Researcher: The surface this antibody Fv covers is a patchwork of loops, strands and helices on a putative transcriptional regulator from Nitrososphaerota.

The target sequence is MNSSNGNDLDMIITDEKQKKIIVDALLDEYSRKILDSTIDEAKSITDIMREQDIPMTSTYRRVKSLMDNKLVKVERSMVTDDGKRYFLYLSNIKDASIQFNKGELLVEITPNIREKPEDRLLRSFSTIKEEAR

The starting Fv is VH: EVQLVQSGAEVKKPGSSVKVSCKASGGTFSRYIVSWVRQAPGQGLEWMGAILIILDSKNYAQKFQGRVTITADESTSTAYMELSSLRSEDTAVYYCARTLGIYSPLAYWGQGTLVTVSS VL: NFMLTQPHSVSESPGKTVTISCTRSSGSISEGRFQWYQQRPGSAPTTVIYENSKRPSGVPDRFSGSIDSSSNSASLTISGLKTEDEADYYCQSSIRRSSAAIFGGGTKLTVL

A model of the two together, with the target as the first chain:
């Protein structure tokens, strides 16, 4: 395992139910496509269906399941030109690794945290002001 | 400016529970990883657990497993640590701190909350 | 799991150099990254070294950190000691499997 990369927001998932939820989502092709398509940009059900070539019923079902499991969230709602509302969905995870080691399943995730300027400063600890004493 | 402000000192009887709050200001609360660390009088620092708020994912130190519950409320930007079945050995200052990840420092610390467990 | 062992206290004169050791009891020290915290009485800890050897902004360059694989230890070195450096110092690393932070027992630095 190369632990020296610059991704400082990683966390190991220790709850067995949460491990299973994440692993099951990653083993499901449609769920992987939905997560991948919504990492960099929040997207509607229609956008996901078209871009990933997933049937409508399957897309809707997977997005609902991912939301119930906190792997995807509603980022914002939109209104079409004719006044209809729809939602844009964003993945809560950016990257994951699964390792089998000594009978244990180690699940590490990198959350998909879209940075604001102040959050970027926190992520780069070298730029965080630390009070002298 | 990021600040973590904790609830006030508490005096508790053995066998009861305490819930310490940690209110965050500055930054985006859902992006926090919040750790809880305690320090008994004259003693060292002891990690109790952490929460990654965006996923509601919690890790607890084995010593406290079953007695500690760490939660967060995004609507109030507040993290909580509840410790049950208190004993005199649980007398300590309890800190919340924001960490950047498992290999990263505890970058911002609350002021600490003294919890005294006595009859 | 492992423990981090620090000397209970160290002392040195102003202007001199002190090194505080942090020895990992089992497994390789290279399996994690080390942080060092300074804590003055009545205050929360603050970071003086992170990721083995990096300094946060505002920490003087007379604070340095290093790793030694042969002794399985991390070290905090403070050169040009000032009386304001008098504090407790804690090393910290992590257990990856649980994301648990492990602290050393702390070292009281006295500047005489």

Modeller: All structures and binding effects here are computed, not measured, and may be mistaken. Numbering runs sequentially along each chain. Binder residues carry VH or VL, and the rest belong to the target. Each step is compared with the working design, the best so far.

Researcher: VH A50 grazes M11, and VH A107 grazes I128. What comes of VH A50→D with VH A107→W?

Modeller: Predicted affinity falls, so neither is kept. Neither new residue finds a steady contact, the binder shifts, and contacts with P111, I93 and T14 disappear. The added charge or bulk may disturb its seating.

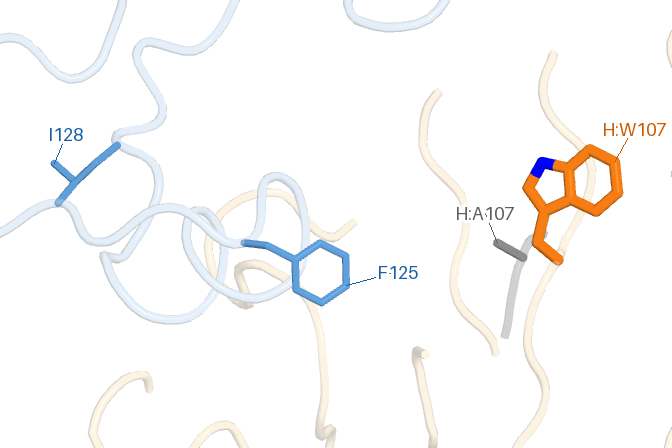
VH A107→W near F125 and I128, with the old side chain gray, the new one orange and target residues blue. The close-ups each come from a single predicted structure, whose polar contacts are dashed; the description keeps to bonds found in a majority of the models.

Researcher: VH S57, in CDR-H2, hydrogen-bonds to Q18. What about VH S57→A?

Modeller: The calculation favors it, and it enters the working design. Alanine only brushes M11, I13 and Q18. A small nonpolar group may suit this partly hydrophobic spot better than a hydroxyl.

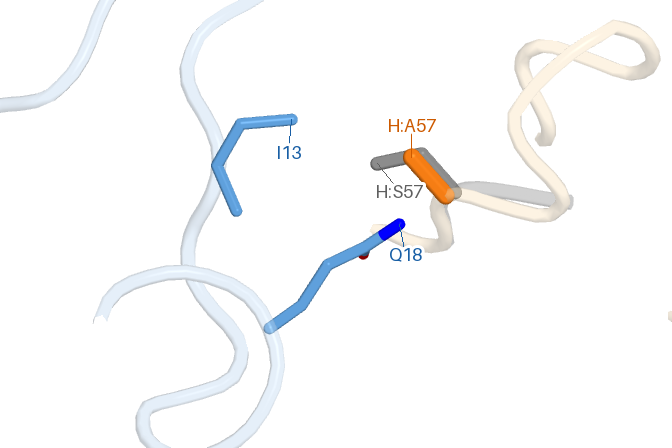
VH S57→A beside I13 and Q18.

Researcher: VH R31, in CDR-H1, rests against I113 and R114, while VL E31 has no steady contact. How do VH R31→G and VL E31→D fare?

Modeller: Predicted affinity rises, and both carry forward. Glycine hardly reaches L9 and I113, but VH T28 gains hydrogen bonds to D119. Removing arginine may let the loop settle, though neither mutation is assessed alone.

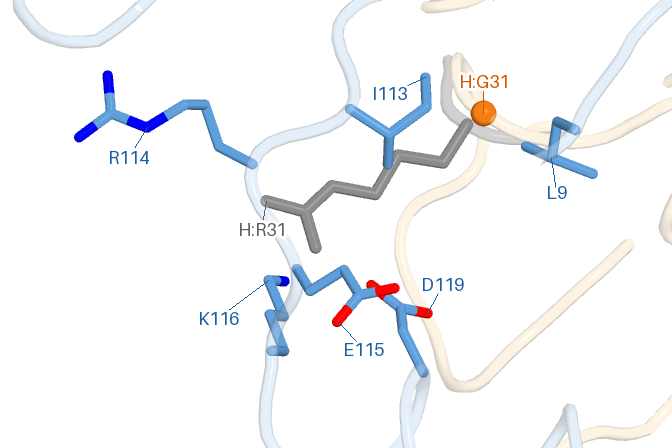
VH R31→G with L9, I113, R114 and D119.

Researcher: VH G101 skims L9 and D10, and VL S99 hydrogen-bonds to the I12 backbone. What of VH G101→S with VL S99→G?

Modeller: The pair is disfavored by the calculation and dropped. The new serine meets L9 and VH I102 meets M11, but the bond to I12 goes. The cost could lie there or in restricting CDR-H3 by replacing its glycine.

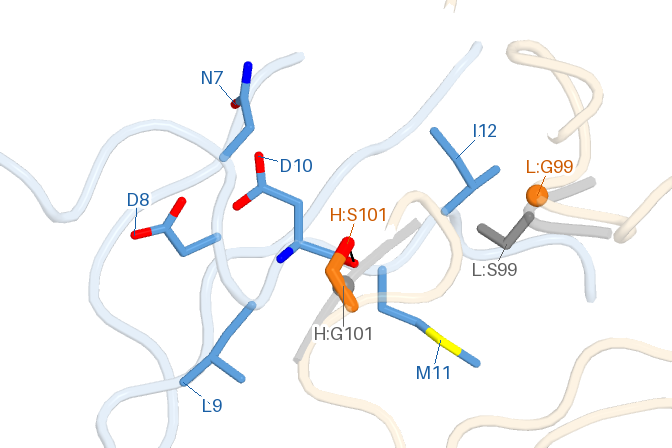
VH G101→S and VL S99→G along N7 to I12.

Researcher: VL R96, in CDR-L3, contacts N2 and I12, hydrogen-bonds to Q99 and forms a salt bridge with E108. VH Y103 has no stable partner. What follows VL R96→T with VH Y103→A?

Modeller: Predicted affinity falls sharply, and both are discarded. Threonine only grazes I12, and alanine makes no steady contact. Losing arginine's reach and charge is the likely cause, though the tyrosine may matter too.

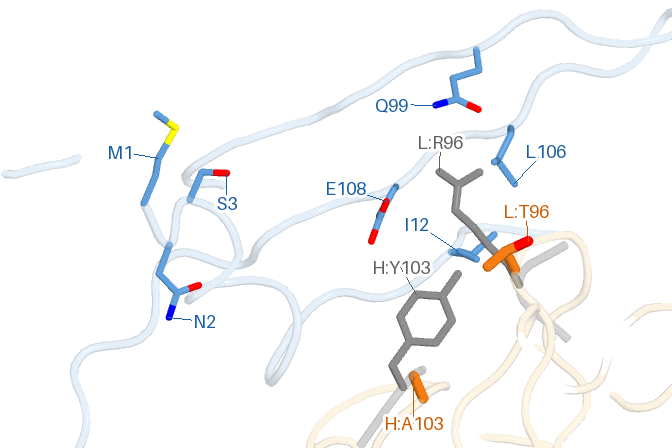
VL R96→T and VH Y103→A with N2, I12, Q99 and E108.

Researcher: And VL R96→L, replacing that same arginine, with VH D56→Q, where aspartate forms a salt bridge with K70?

Modeller: This is predicted to be very damaging and is not kept. The glutamine's backbone bonds to Q18, but both salt bridges vanish, and leucine scarcely reaches I12. That again implicates VL R96 without isolating it.

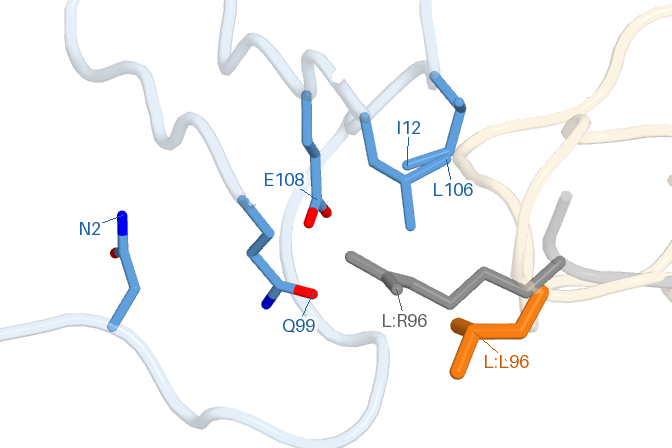
VL R96→L near I12, Q99 and E108.

Researcher: VH N59 lies against M11 and T14, hydrogen-bonding to T14 and the I12 backbone. What about VH N59→L, with VH Y103→L at the unengaged tyrosine?

Modeller: The calculation strongly disfavors them, so both go. VH L59 still touches T14 and VH L103 meets D8, but leucine cannot supply the amide's hydrogen bonds, which probably anchor this stretch of the target.

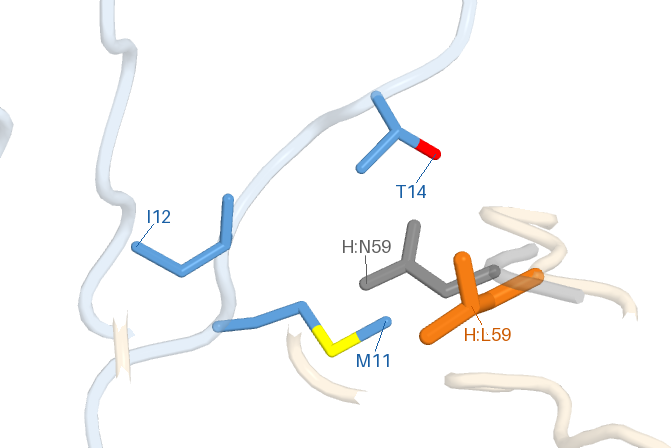
VH N59→L beside M11, I12 and T14.

Researcher: VH L55 nestles against I93 and I109, its backbone bonding to Q18. What does VH L55→W do?

Modeller: Predicted affinity drops steeply, so leucine stays. Tryptophan also reaches I13, I22 and L71, but the binder shifts, losing the VH T28 bonds to D119 and the VH D56 salt bridge. The ring seems to fit only by displacing other contacts.

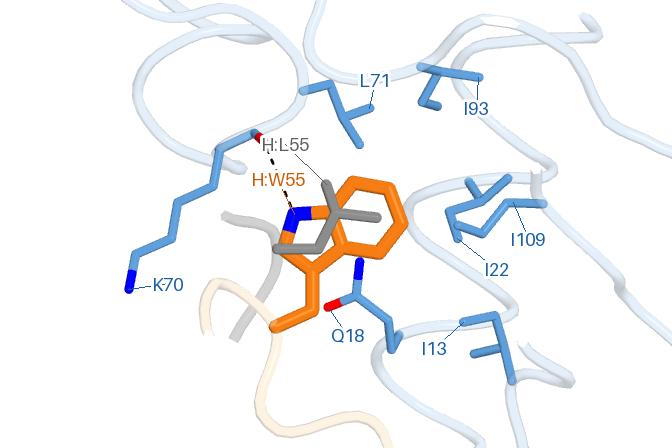
VH L55→W among I13, Q18, I22, L71, I93 and I109.

Researcher: VH Y108, in CDR-H3, leans on L122. How about VH Y108→W?

Modeller: It is predicted to be tolerated, with no clear gain, and is not adopted. Tryptophan touches both L122 and F125, but the extra contact apparently adds little.

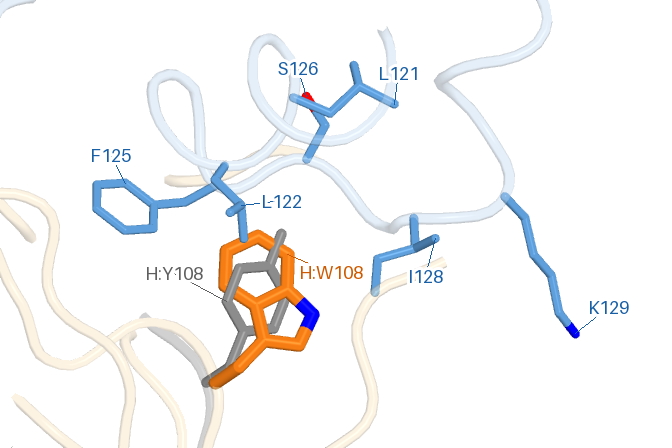
VH Y108→W near L122 and F125.

Researcher: And VH Y108→F, at that same contact with L122?

Modeller: Predicted affinity is about level, and tyrosine remains. Phenylalanine has no steady contact, suggesting that this position contributes little.

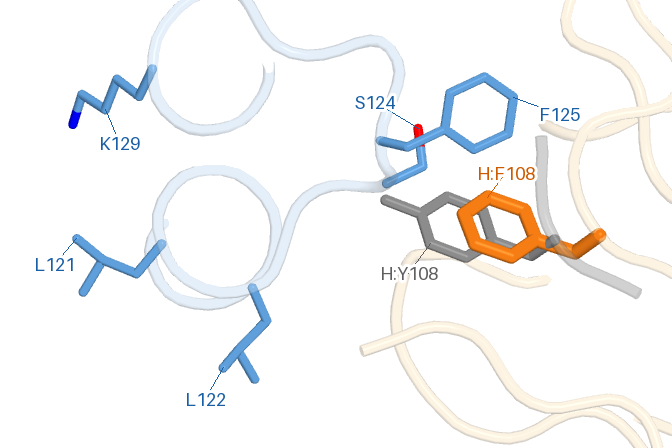
VH Y108→F near L121, L122 and F125.

Researcher: VH A57 lightly touches M11, I13 and Q18. What happens with VH A57→Y?

Modeller: A large fall in predicted affinity rules it out. Tyrosine presses against those residues and hydrogen-bonds to T14 and D15, yet the backbone bonds from VH L55 to Q18 and VH K58 to T14 are lost. Its bulk probably pries the loop away.

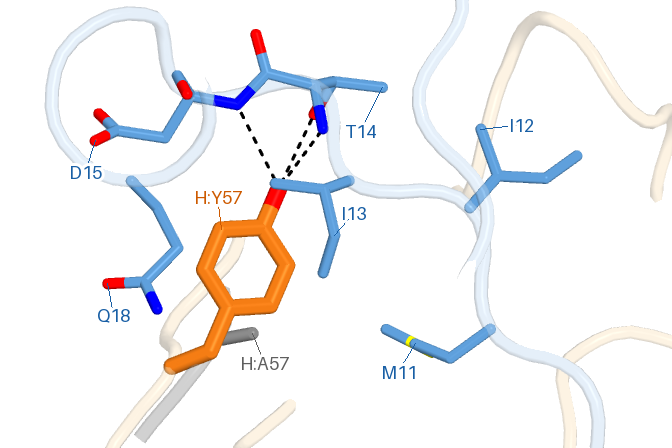
VH A57→Y with M11, I13, T14, D15 and Q18.

Researcher: VH I54 sits against N92, and the VH K58 backbone bonds to T14. What of VH I54→H with VH K58→F?

Modeller: They are strongly disfavored by the calculation and left out. Histidine still meets N92, but the binder shifts, losing hydrogen bonds to T14, Q18 and D119. Either mutation might unsettle CDR-H2.

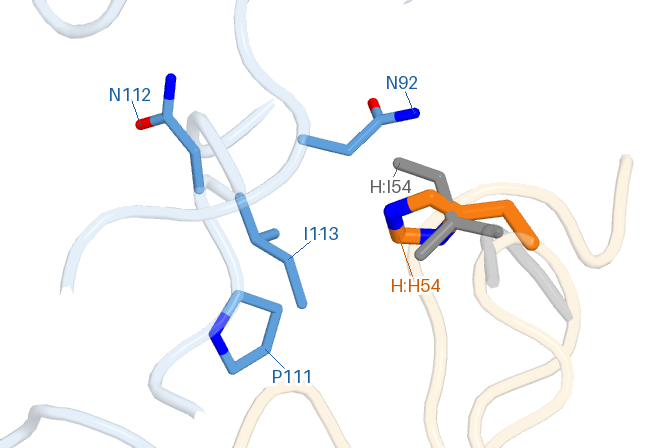
VH I54→H near N92, P111 and I113.

Researcher: Suppose VH I54→P, at that N92 contact, accompanies VL S57→T, where serine skims S124 to S126?

Modeller: That is predicted to be severely damaging, and neither is retained. Threonine bonds to the S126 backbone and VH Y32 to D119, but proline only grazes K70 and N92, and VH T28 and VH K58 lose their hydrogen bonds. Proline may distort the loop.

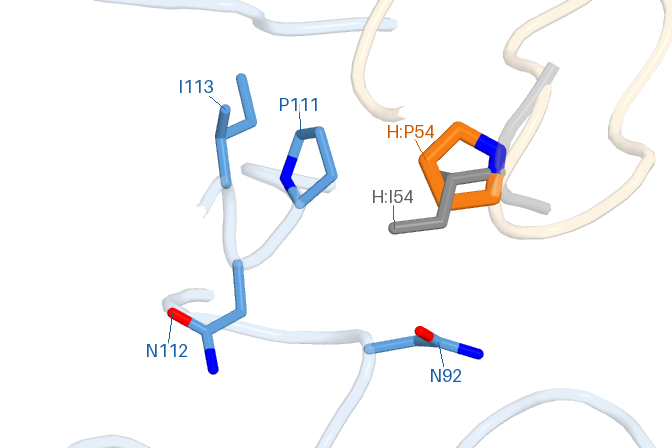
VH I54→P near N92, P111 and I113.

Researcher: VL R97 forms a salt bridge with E104. What does VL R97→S change?

Modeller: Predicted affinity hardly moves, so arginine stays. Serine brushes I12, T14 and L106, while VL S57 gains contact with S126. The E104 bridge appears dispensable.

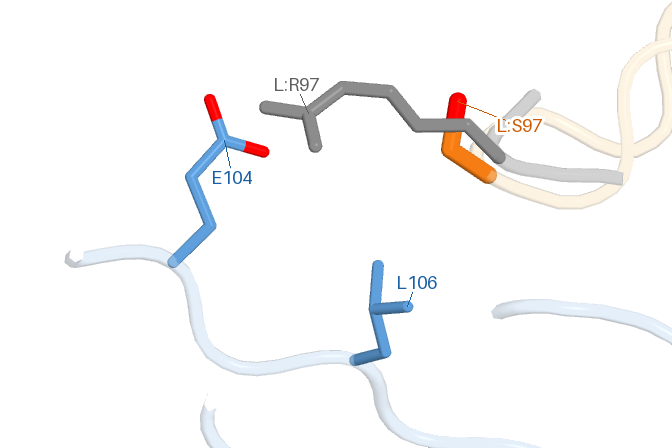
VL R97→S beside E104 and L106.

Researcher: VH I102 grazes D10 and M11, and VL D31 has no lasting contact. What about VH I102→L with VL D31→G?

Modeller: The pair is predicted to be tolerated but no better, and is not taken up. Leucine makes a backbone-to-backbone hydrogen bond with D10, which probably needs no particular side chain. Glycine remains unengaged.

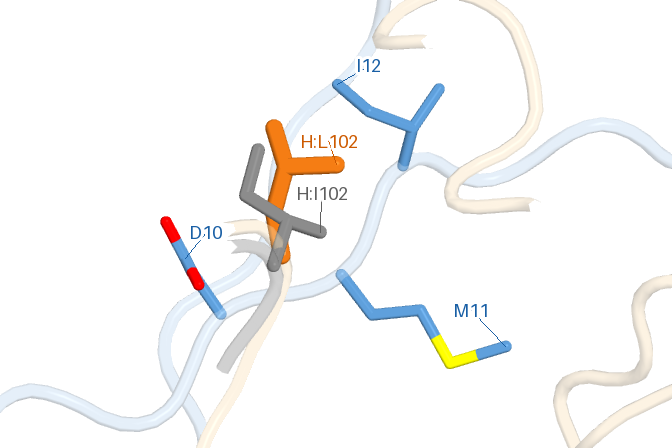
VH I102→L beside D10, M11 and I12.

Researcher: VH L100 contacts L9, L122 and R123, and VL S99 bonds to the I12 backbone. How does VH L100→R fare with VL S99→G?

Modeller: The combination is predicted to be advantageous, and both are kept. Glycine gives up the I12 bond. Arginine preserves leucine's contacts and adds a salt bridge to E115, which also gains a hydrogen bond from VH Y32. These gains plausibly outweigh repulsion from nearby R123, although the arginine is never assessed alone.

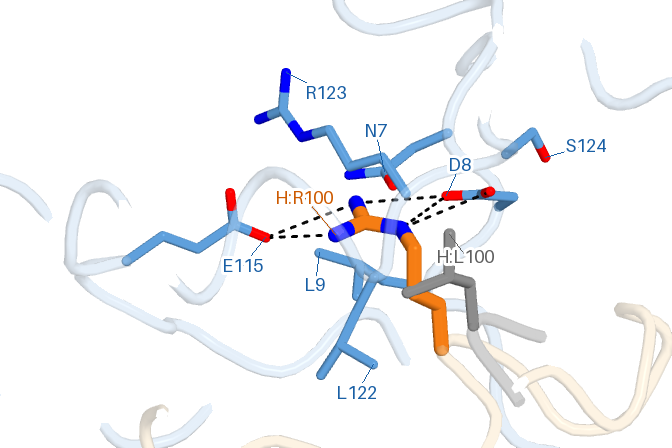
VH L100→R among L9, E115, L122 and R123.

Researcher: Which design comes out best overall?

Modeller: The one carrying VH R31→G, VH S57→A, VH L100→R, VL E31→D and VL S99→G. Its predicted affinity is far above the start's, and its interface is modelled with confidence.

Its sequence is VH: EVQLVQSGAEVKKPGSSVKVSCKASGGTFSGYIVSWVRQAPGQGLEWMGAILIILDAKNYAQKFQGRVTITADESTSTAYMELSSLRSEDTAVYYCARTRGIYSPLAYWGQGTLVTVSS VL: NFMLTQPHSVSESPGKTVTISCTRSSGSISDGRFQWYQQRPGSAPTTVIYENSKRPSGVPDRFSGSIDSSSNSASLTISGLKTEDEADYYCQSSIRRSGAAIFGGGTKLTVL

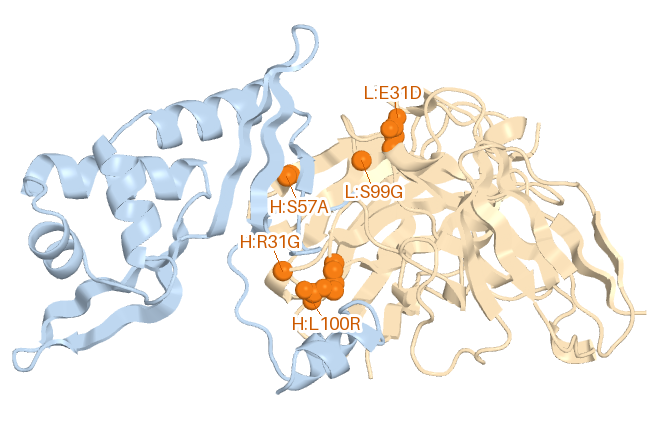
The whole final complex, with the target pale blue, the binder pale orange and side chains that differ from the start as orange spheres.

Researcher: What does this target want from a binder?

Modeller: The predictions favor a closely fitting CDR-H2, with moderate hydrophobes at VH 54 and VH 55 against N92, I93 and I109, a small nonpolar residue at VH 57, and hydrogen bonds to I12 and T14 from VH N59, supported by the VH K58 backbone. Paired mutations point to arginines at VL 96 and VH 100, facing E108 and E115, and glycine at VH 31, with VH T28 reaching D119. VH 108 accepts other aromatics, and VL 97 can lose its charge. Avoid large rings at VH 55 and VH 57, and be wary of replacing VH I54, VH N59 or VL R96. Extra contacts are disfavored here when they cost the hydrogen bonds that seat CDR-H2 and CDR-H1.